Replacing residues one trial at a time in a nanobody against ThiS

The target is Thiamine biosynthesis protein ThiS from Burkholderiales.

Target sequence: MSTHIQIFLDDQALSLPAPLSLADLLQAHQRAPESVATALNGMFVAREARAQTQLAHGDAVLLFKAIVGG

Starting nanobody, with residues numbered straight along the chain: QVQLQESGGGLVQAGGSLRLSCAASGNTSNIVWMGWYRQAPGKERELVAGIWGGGTIGYADSVKGRFTISRDNAKNTVYLQMNSLKPEDTAVYYCAVTALLPELGGLFYDYWGQGTQVTVSS

Co-folded model of the target and the binder:
């Protein structure tokens, strides 16, 4: 029924069309994939898994500063 | 400040096909999602199909296998190819886009077209 899902990106509630992946969210919010580490509902999501990680209504995404090797 | 222009609606017999187009103009650089909704008389507006800038595509279950969404990023245009049309597909079809508006604290905002009527006769 709802045309949008609500998700949380850090402390920000966002209302976005579904379906979307974690990779879509980061791209839409203009985040370089290598600049952040991500957790979805408290569980780490590796960069290469983001495109296969679908977001659902109520999901909480946390971003962390990525440690750059070098 | 995005303007949307739909085209391609009309009257068609069941089993027929139509192709909807929606061209976006104005400040289009922040568009992150484009899609189609529809609203039949007496019903709530429903999402039909959408496509993210990163390539994720979604379809309503009722149209999977019959409708195909695509976009031409150079023209900022989204298309909906509707095949095997049924009378229950009769609705006003709305083009919609979602944009990121950095001046509003990174909020996403939806822009809507005026709608185009699709009527499928039995």
């Amino acid at each position: 029924m709802s045309t949008h899902i609500q998700i949380f990106l850090d402390d920000q509630a966002l209302s976005l069309p579904a379906p979307l992946s974690l990779a879509d969210l980061l791209q839409a919010h203009q985040r370089a994939p290598e600049s952040v580490a991500t957790a979805l509902n408290g569980m780490f999501v590796a960069r290469e898994a983001r495109a296969q990680t679908q977001l659902a209504h109520g999901d909480a995404v946390l971003l962390f500063k990525a440690i750059v090797g070098g | 400040q995005v303007q949307l222009q739909e085209s391609g609606g009309g009257l068609v017999q069941a089993g027929g096909s139509l192709r909807l187009s929606c061209a976006a103009s104005g400040n289009t650089s922040n568009i992150v999602w484009m899609g189609w909704y529809r609203q039949a008389p007496g019903k709530e507006r429903e999402l039909v199909a959408g496509i993210w800038g990163g390539g994720t595509i979604g379809y309503a279950d009722s149209v999977k296998g019959r409708f195909t969404i695509s976009r031409d990023n150079a023209k900022n245009t989204v298309y909906l190819q509707m095949n095997s049309l049924k009378p229950e597909d009769t609705a006003v079809y709305y083009c919609a886009v979602t944009a990121l508006l950095p001046e509003l604290g990174g909020l996403f905002y939806d822009y809507w077209g005026q709608g185009t009527q699709v009527t499928v006769s039995s």

Every structure and every outcome below is computed, read from predicted complexes and how their interfaces score, and none of it has been measured in a laboratory.

1. Problem: G54 sits in CDR2 of the binder, where it has only slight contact with the target's D24 and Q27. The first trial is G to N at position 54, which puts a small polar side chain where there was none. Can N54 make use of these two polar neighbors? Solution: The replacement comes out behind in the prediction, so the starting design remains the current lead. The model does not settle on a placement for N54, so its contacts cannot be read with any trust. One plausible reason is that a polar side chain gives up water here without finding a dependable partner.

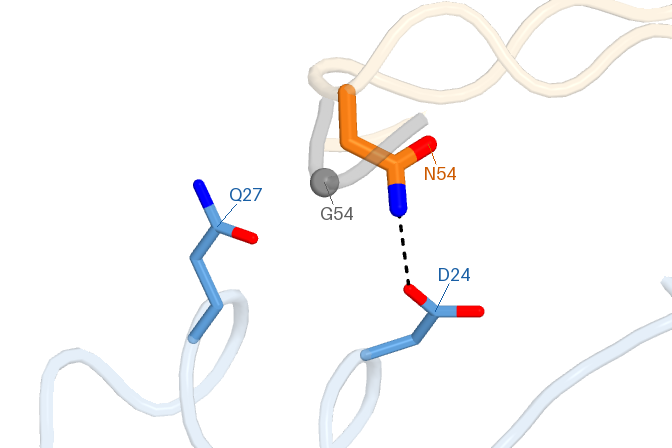
G to N at position 54, near the target's D24 and Q27, with the old side chain in gray, the new one in orange and the target's residues in blue. Each close-up shows one of several predicted models, with close polar atoms joined by dashes; the description keeps to bonds found in a majority of the models.

2. Problem: The same CDR2 glycine, still grazing D24 and Q27 of the target, is now replaced by a nonpolar residue: G to V at position 54. What does a compact, greasy side chain do here? Solution: The prediction puts it level with the current lead, which therefore stays as it was. V54 does gain contact, resting against D24 and Q27, and its backbone forms a hydrogen bond to Q27. The added contact brings no expected gain, perhaps because a nonpolar side chain has little to offer two polar ones.

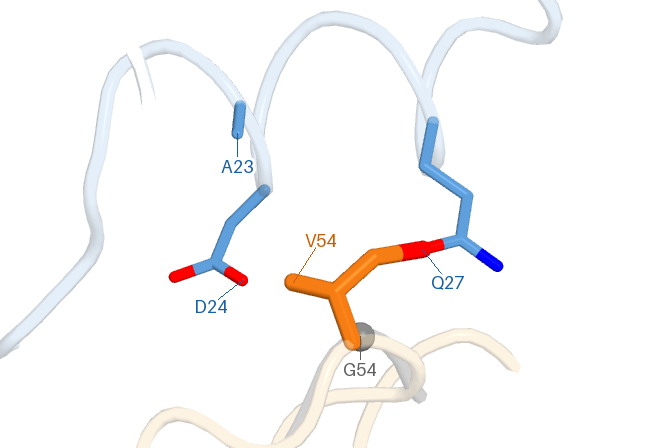
G to V at position 54, with the target's A23, D24 and Q27.

3. Problem: L100 is in CDR3, and its side chain lies against H29 and Q30 of the target. The trial is L to F at position 100, exchanging a branched nonpolar side chain for a flat aromatic one. Does the ring suit this spot? Solution: F100 comes out ahead in the prediction and is carried forward into the new current lead. It touches the same two target residues, H29 and Q30, so the list of partners does not change. The likely benefit is the ring itself, which is larger than leucine's side chain and can stack or pack with the aromatic ring of H29.

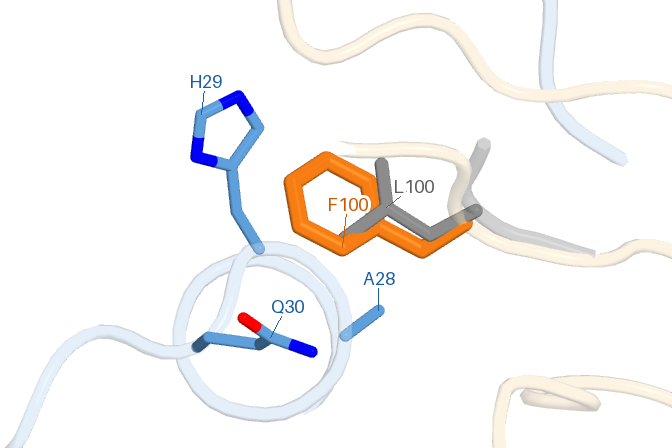
L to F at position 100, with the target's A28, H29 and Q30.

4. Problem: W52, in CDR2, covers a broad patch of the target: it rests on L16, P17, L20, D24 and A28, and its side chain hydrogen-bonds to the backbone of P19. The trial is W to N at position 52. Can a small polar residue stand in for it? Solution: The replacement is expected to hurt badly, and W52 stays in the lead. No reliable placement emerges for N52. The probable cause is the loss of a large aromatic surface from a mostly nonpolar patch, which asparagine is too small and too polar to cover.

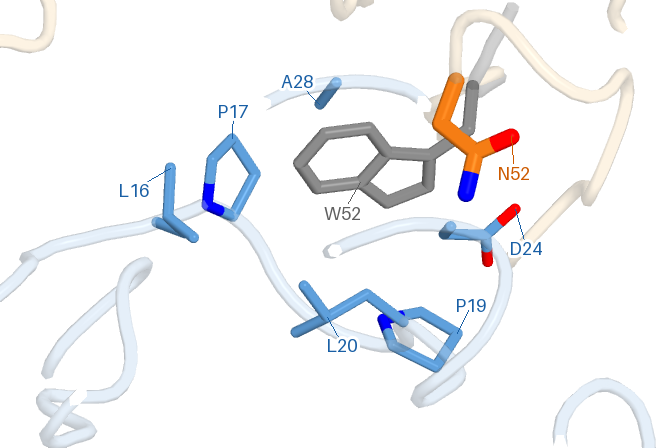
W to N at position 52, the variant laid onto the earlier design's pose, with the target's L16, P17, P19, L20, D24 and A28.

5. Problem: Back at position 54 in CDR2, the lead still has glycine, in faint contact with the target's D24 and Q27. This trial is G to A, the smallest side chain that can be added. Does a single methyl group matter? Solution: No difference to speak of is predicted, and the current lead keeps G54. A54 now touches D24. As with valine, a small nonpolar group seems to be tolerated without being rewarded, probably because it gives the polar residues nearby nothing to pair with.

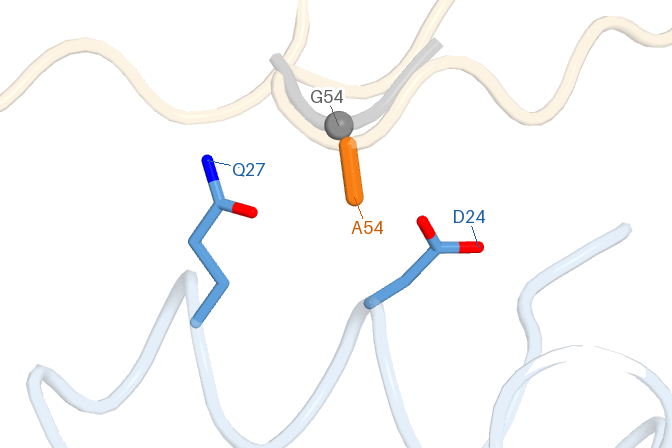
G to A at position 54, with the target's D24 and Q27.

6. Problem: Position 54 is tried once more, this time with G to D. The glycine being replaced only brushes the target's D24 and Q27, and the newcomer carries a negative charge. How does an acid fare at this site? Solution: It comes out far behind in the prediction, and G54 is kept. The model gives no trustworthy position for D54. Charge offers a simple explanation: the target's D24 is also negative, and two like charges close together tend to repel.

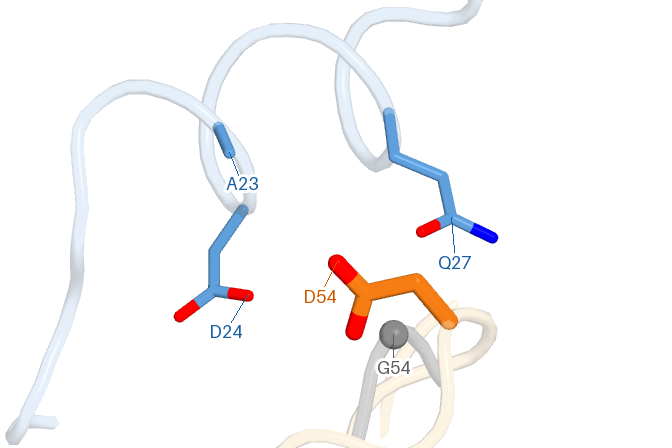
G to D at position 54, with the target's A23, D24 and Q27.

7. Problem: F100, the CDR3 aromatic carried in the current lead, lies against the target's H29 and Q30. The trial is F to A at position 100, which trims the side chain to a methyl group. How much does the ring contribute? Solution: The shortened side chain is expected to hurt, so F100 stays. A100 no longer reaches H29 or Q30 and has only a glancing contact with A28. The simplest reading is that alanine is too small to fill the space the ring occupied.

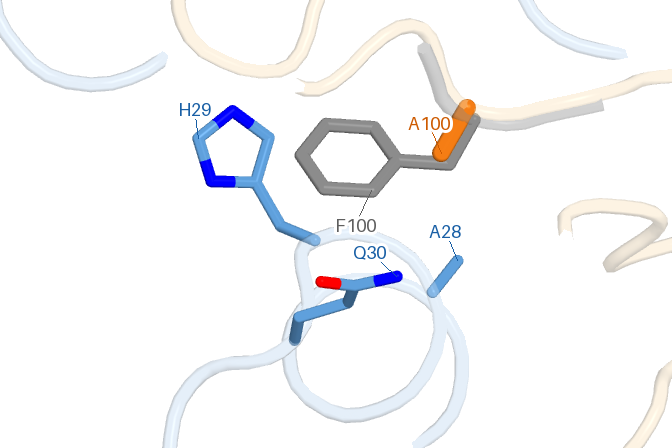
F to A at position 100, with the target's A28, H29 and Q30.

8. Problem: G106, in CDR3, comes near the target's Q12, L14 and H29 but has little hold on any of them. The trial is G to D at position 106, adding a short acidic side chain. Is this a good place for a negative charge? Solution: D106 comes out ahead in the prediction and joins F100 in the new lead. It lies against H29, and its backbone forms a hydrogen bond to Q12. Elsewhere, the side chain of W52 gains a hydrogen bond to the backbone of P17. A likely reason is that an acid suits histidine, which is polar and can carry a positive charge.

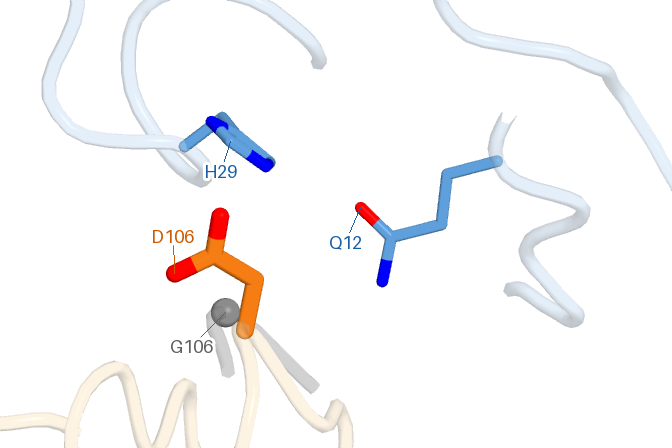
G to D at position 106, with the target's Q12 and H29.

9. Problem: Two replacements are made together. In CDR2, T to N at position 56 alters a residue that touches the target's P19 and hydrogen-bonds to D24. In CDR3, F to E at position 100 swaps the ring lying against H29 and Q30 for an acid. Can the interface absorb both? Solution: The pair comes out far behind in the prediction, and neither change is kept. Neither new side chain has a dependable placement. The loss of the ring at 100 probably contributes, since alanine there was also predicted to be worse, but the trial cannot divide the blame between the two positions.

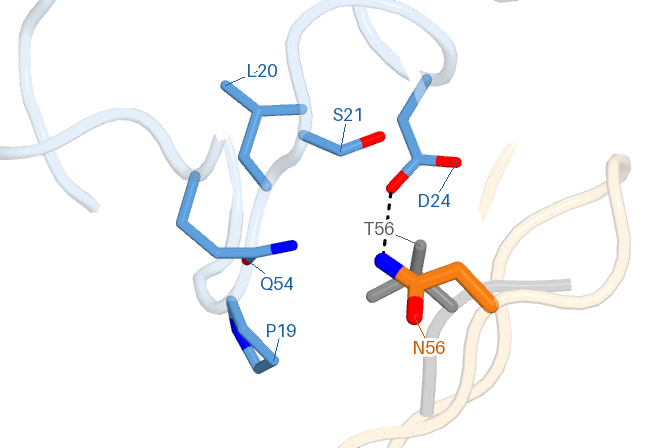
T to N at position 56, with the target's P19, L20 and D24.

10. Problem: D106, in CDR3 of the lead, rests against the target's H29 and hydrogen-bonds through its backbone to Q12. The trial is D to E at position 106, which keeps the negative charge and lengthens the side chain. Is charge all that counts? Solution: The longer acid comes out behind in the prediction, so D106 remains. E106 has no lasting contact with the target, and the neighboring G105 loses its own backbone hydrogen bond to Q12. The extra length probably fits this site less well, which suggests that size matters here along with charge.

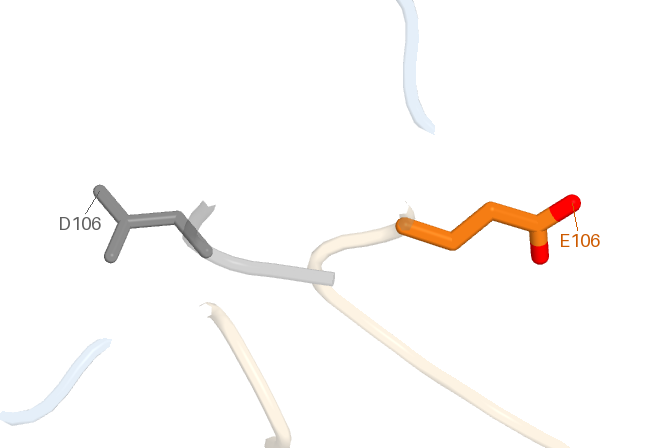
D to E at position 106, the old binder laid onto the new pose, with no target residue close enough to be drawn.

11. Problem: F108, in CDR3, lies against the target's L14, L16, A28 and H29. The trial is F to Y at position 108, which keeps the ring and adds a hydroxyl group. Does this largely nonpolar surface accept it? Solution: Y108 is expected to help, and it becomes part of the current lead. It stays against L14, L16 and H29 and adds a hydrogen bond to H29, while the contact with A28 drops away and D106 loses its backbone hydrogen bond to Q12. The new hydroxyl probably pays its way by giving polar H29 a partner while the ring still covers the leucines.

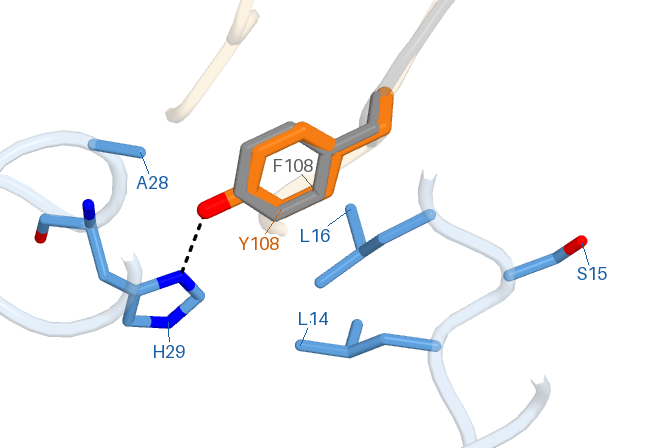
F to Y at position 108, with the target's L14, L16, A28 and H29.

12. Problem: G58, near the end of CDR2, is just within reach of the target's P19. The trial is G to N at position 58. Does a side chain here add anything? Solution: The prediction shows no real change, and the lead keeps G58. N58 does settle against P19. Around it, T56 touches D24, T98 touches P17 and W112 touches M1, but L47 leaves T3, and W52 gives up L16 and its hydrogen bond to the backbone of P17. The gains and losses may roughly cancel.

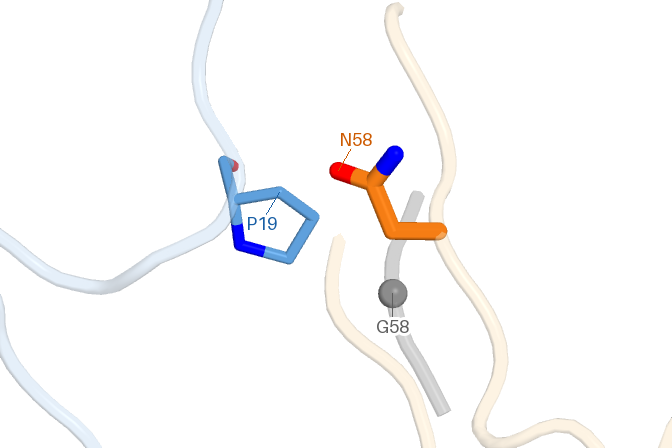
G to N at position 58, with the target's P19.

13. Problem: E103, in CDR3, has no lasting contact with the target. The trial is E to S at position 103, which removes a negative charge and shortens the side chain. Does a residue that is not touching the target matter? Solution: The replacement comes out behind in the prediction, and E103 stays. S103 makes no lasting contact either, so the contacts do not explain the result. An effect on the shape of the loop is possible, but nothing here shows it.

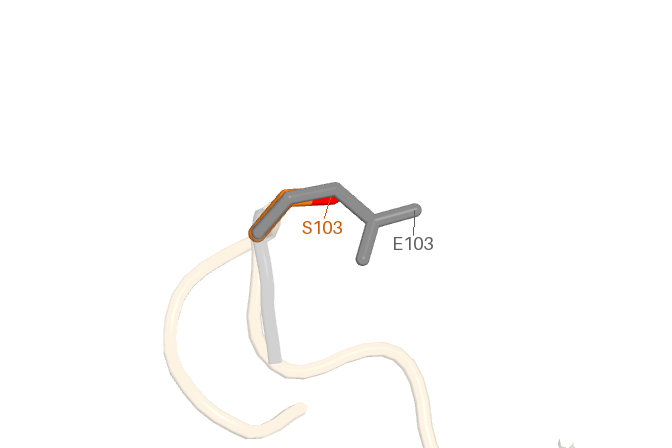
E to S at position 103, with no target residue close enough to be drawn.

14. Problem: Another pair is tried. In CDR2, G to T at position 53 changes a residue that just meets the target's Q27. In CDR3, F to L at position 100 puts back the starting design's leucine in place of the ring against H29 and Q30. What does the combination do? Solution: It is expected to hurt badly, and the lead is unchanged. T53 gains a backbone hydrogen bond to Q27, but L100 touches only H29. Further losses are Y37 against T3, W52 against A28 and the hydrogen bond from D106 to H29. Losing the ring is a likely part of the cause, as leucine ranked below phenylalanine in an earlier lead, but the share due to T53 is unknown.

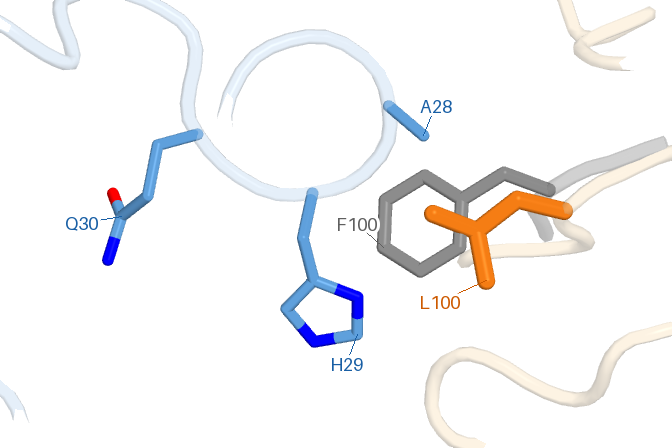
F to L at position 100, with the target's A28, H29 and Q30.

15. Problem: This trial also joins two replacements. I to V at position 57, in CDR2, trims a residue that skims the target's P19. F to N at position 100, in CDR3, exchanges the ring against H29 and Q30 for a small polar group. Can a hydrogen-bonding side chain replace an aromatic one? Solution: The double change comes out far behind in the prediction and is dropped. V57 meets P19 as lightly as before. N100 does form a hydrogen bond to the backbone of A28, G54 gains a backbone hydrogen bond to Q27, and Y108 reaches A28. Against that, W52 loses A28 and D106 loses its hydrogen bond to H29. The missing aromatic surface may outweigh the new polar contacts, though the two changes were not separated.

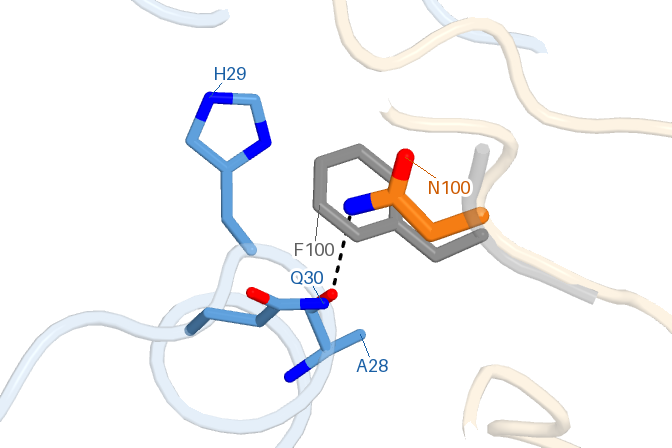
F to N at position 100, with the target's A28, H29 and Q30.

16. Problem: A99, in CDR3 beside F100, has no lasting contact with the target. The trial is A to V at position 99, a slightly larger nonpolar side chain. Can it have an effect without touching the target? Solution: V99 comes out ahead in the prediction and enters the current lead, still without a target contact of its own. Elsewhere, T56 touches D24, T98 touches P17 and D110 touches H4, while L47 loses T3 and W52 loses L16 and its hydrogen bond to the backbone of P17. Much the same reshuffle came with N58 and no predicted gain, so the contacts do not account for this result.

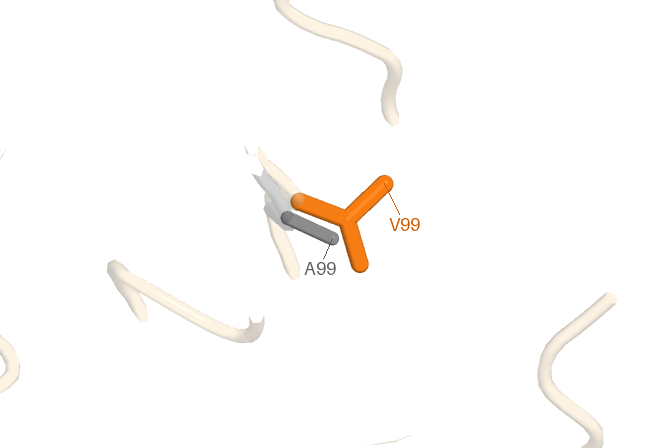
A to V at position 99, with no target residue close enough to be drawn.

17. Problem: F100 in CDR3, still lying against the target's H29 and Q30, is replaced by the smallest residue of all: F to G at position 100. What is left when the whole side chain goes? Solution: The prediction places this far behind the current lead, and F100 is retained. Where G100 would sit is not clear from the model. Glycine offers no side chain to cover H29 and Q30, and it may also loosen the loop.

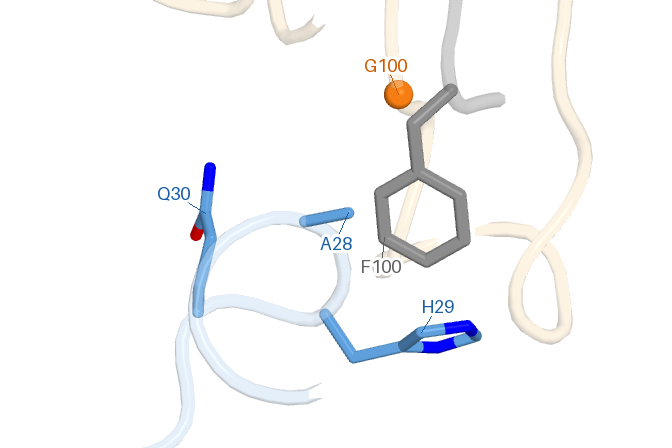
F to G at position 100, with the target's A28, H29 and Q30.

18. Problem: Y108, in CDR3, touches the target's L14, L16, A28 and H29, and its side chain hydrogen-bonds to both the backbone and the side chain of H29. The trial is Y to H at position 108, another ring that can form hydrogen bonds. Is it a fair substitute? Solution: Histidine is expected to hurt badly here, so Y108 stays in the lead. The model finds no secure placement for H108. A reasonable inference is that its smaller, more polar ring suits the leucines less well than tyrosine's.

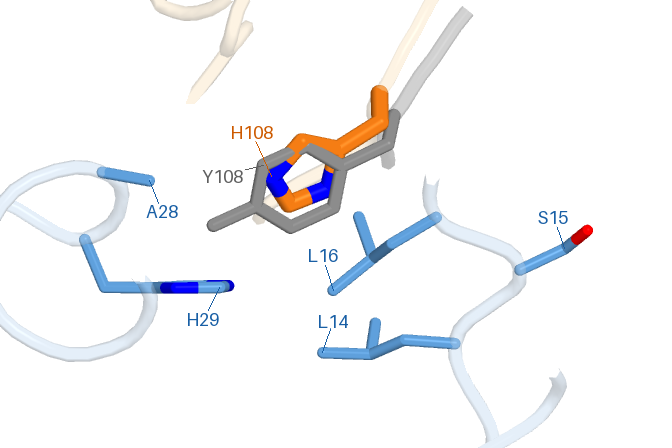
Y to H at position 108, with the target's L14, L16, A28 and H29.

19. Problem: Two replacements come together. N to S at position 30, in CDR1, shortens a residue that lightly meets the target's Q30. G to N at position 58, in CDR2, returns to a change already tried alone, at a glycine close to the target's P19. How does the pair do on the present lead? Solution: The pair comes out ahead in the prediction, and both replacements are carried forward. S30 has no lasting contact with the target, while N58 rests against P19. That added contact may help, but N58 alone was level in an earlier lead and S30 was never tried alone, so the credit cannot be assigned.

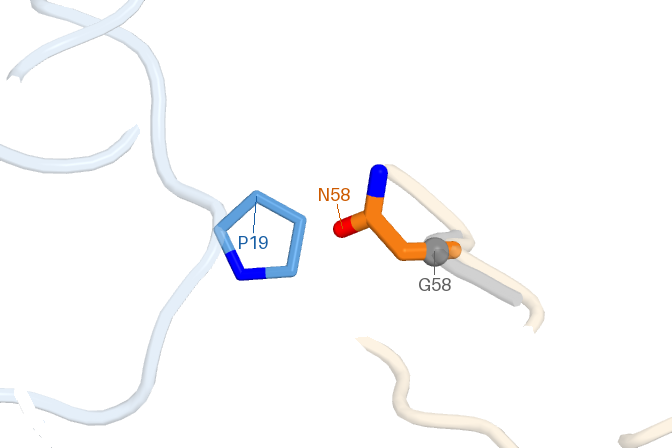
G to N at position 58, with the target's P19.

The design from this trial is the overall best, and it is predicted to be far ahead of the starting nanobody. It differs from the start by S30, N58, V99, F100, D106 and Y108.

Final sequence: QVQLQESGGGLVQAGGSLRLSCAASGNTSSIVWMGWYRQAPGKERELVAGIWGGGTINYADSVKGRFTISRDNAKNTVYLQMNSLKPEDTAVYYCAVTVFLPELGDLYYDYWGQGTQVTVSS

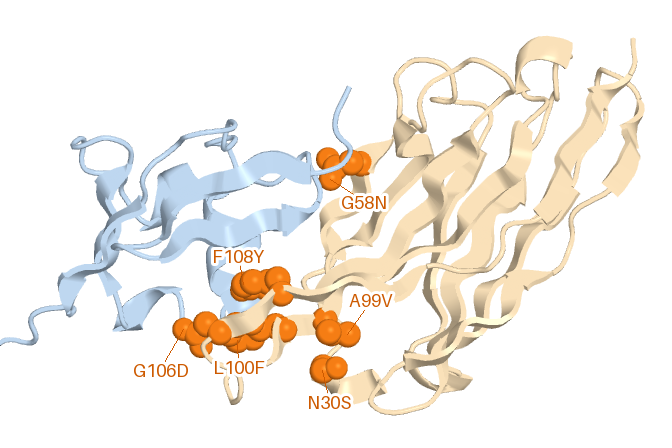
The whole final complex, with the target in pale blue, the binder in pale orange and the side chains that differ from the start as orange spheres.

What does this target want from a binder? The predictions favor a broad aromatic residue at position 52, where W52 covers P17, L20, D24 and A28 of the target and hydrogen-bonds to the backbone of P19. The one substitute tried, a small polar asparagine, was predicted to be far worse.

The target's H29 is the other center of the interface, and three CDR3 residues meet there. Position 100 favors phenylalanine: leucine and alanine ranked lower and glycine far lower, while glutamate and asparagine failed only in company with other changes. Position 106 favors a short acid, since aspartate ranked above both glycine and the longer glutamate. Position 108 favors tyrosine, which pairs a ring over L14 and L16 with hydrogen bonds to H29; phenylalanine ranked lower and histidine far lower.

At position 54, near the target's D24, the predictions accept glycine or a small nonpolar side chain and count against polar asparagine and, most strongly, negative aspartate. T56 hydrogen-bonds to that same D24 and seems worth keeping, although it was changed only as part of a pair. N58 adds contact with P19, but its benefit is unsettled.

Residues away from the target also deserve care. V99 was predicted to help and S103 to hurt, and neither touches ThiS. The predictions therefore favor keeping the large aromatic contacts, placing an acid beside H29 rather than D24, and testing paired changes separately before drawing a lesson from either one.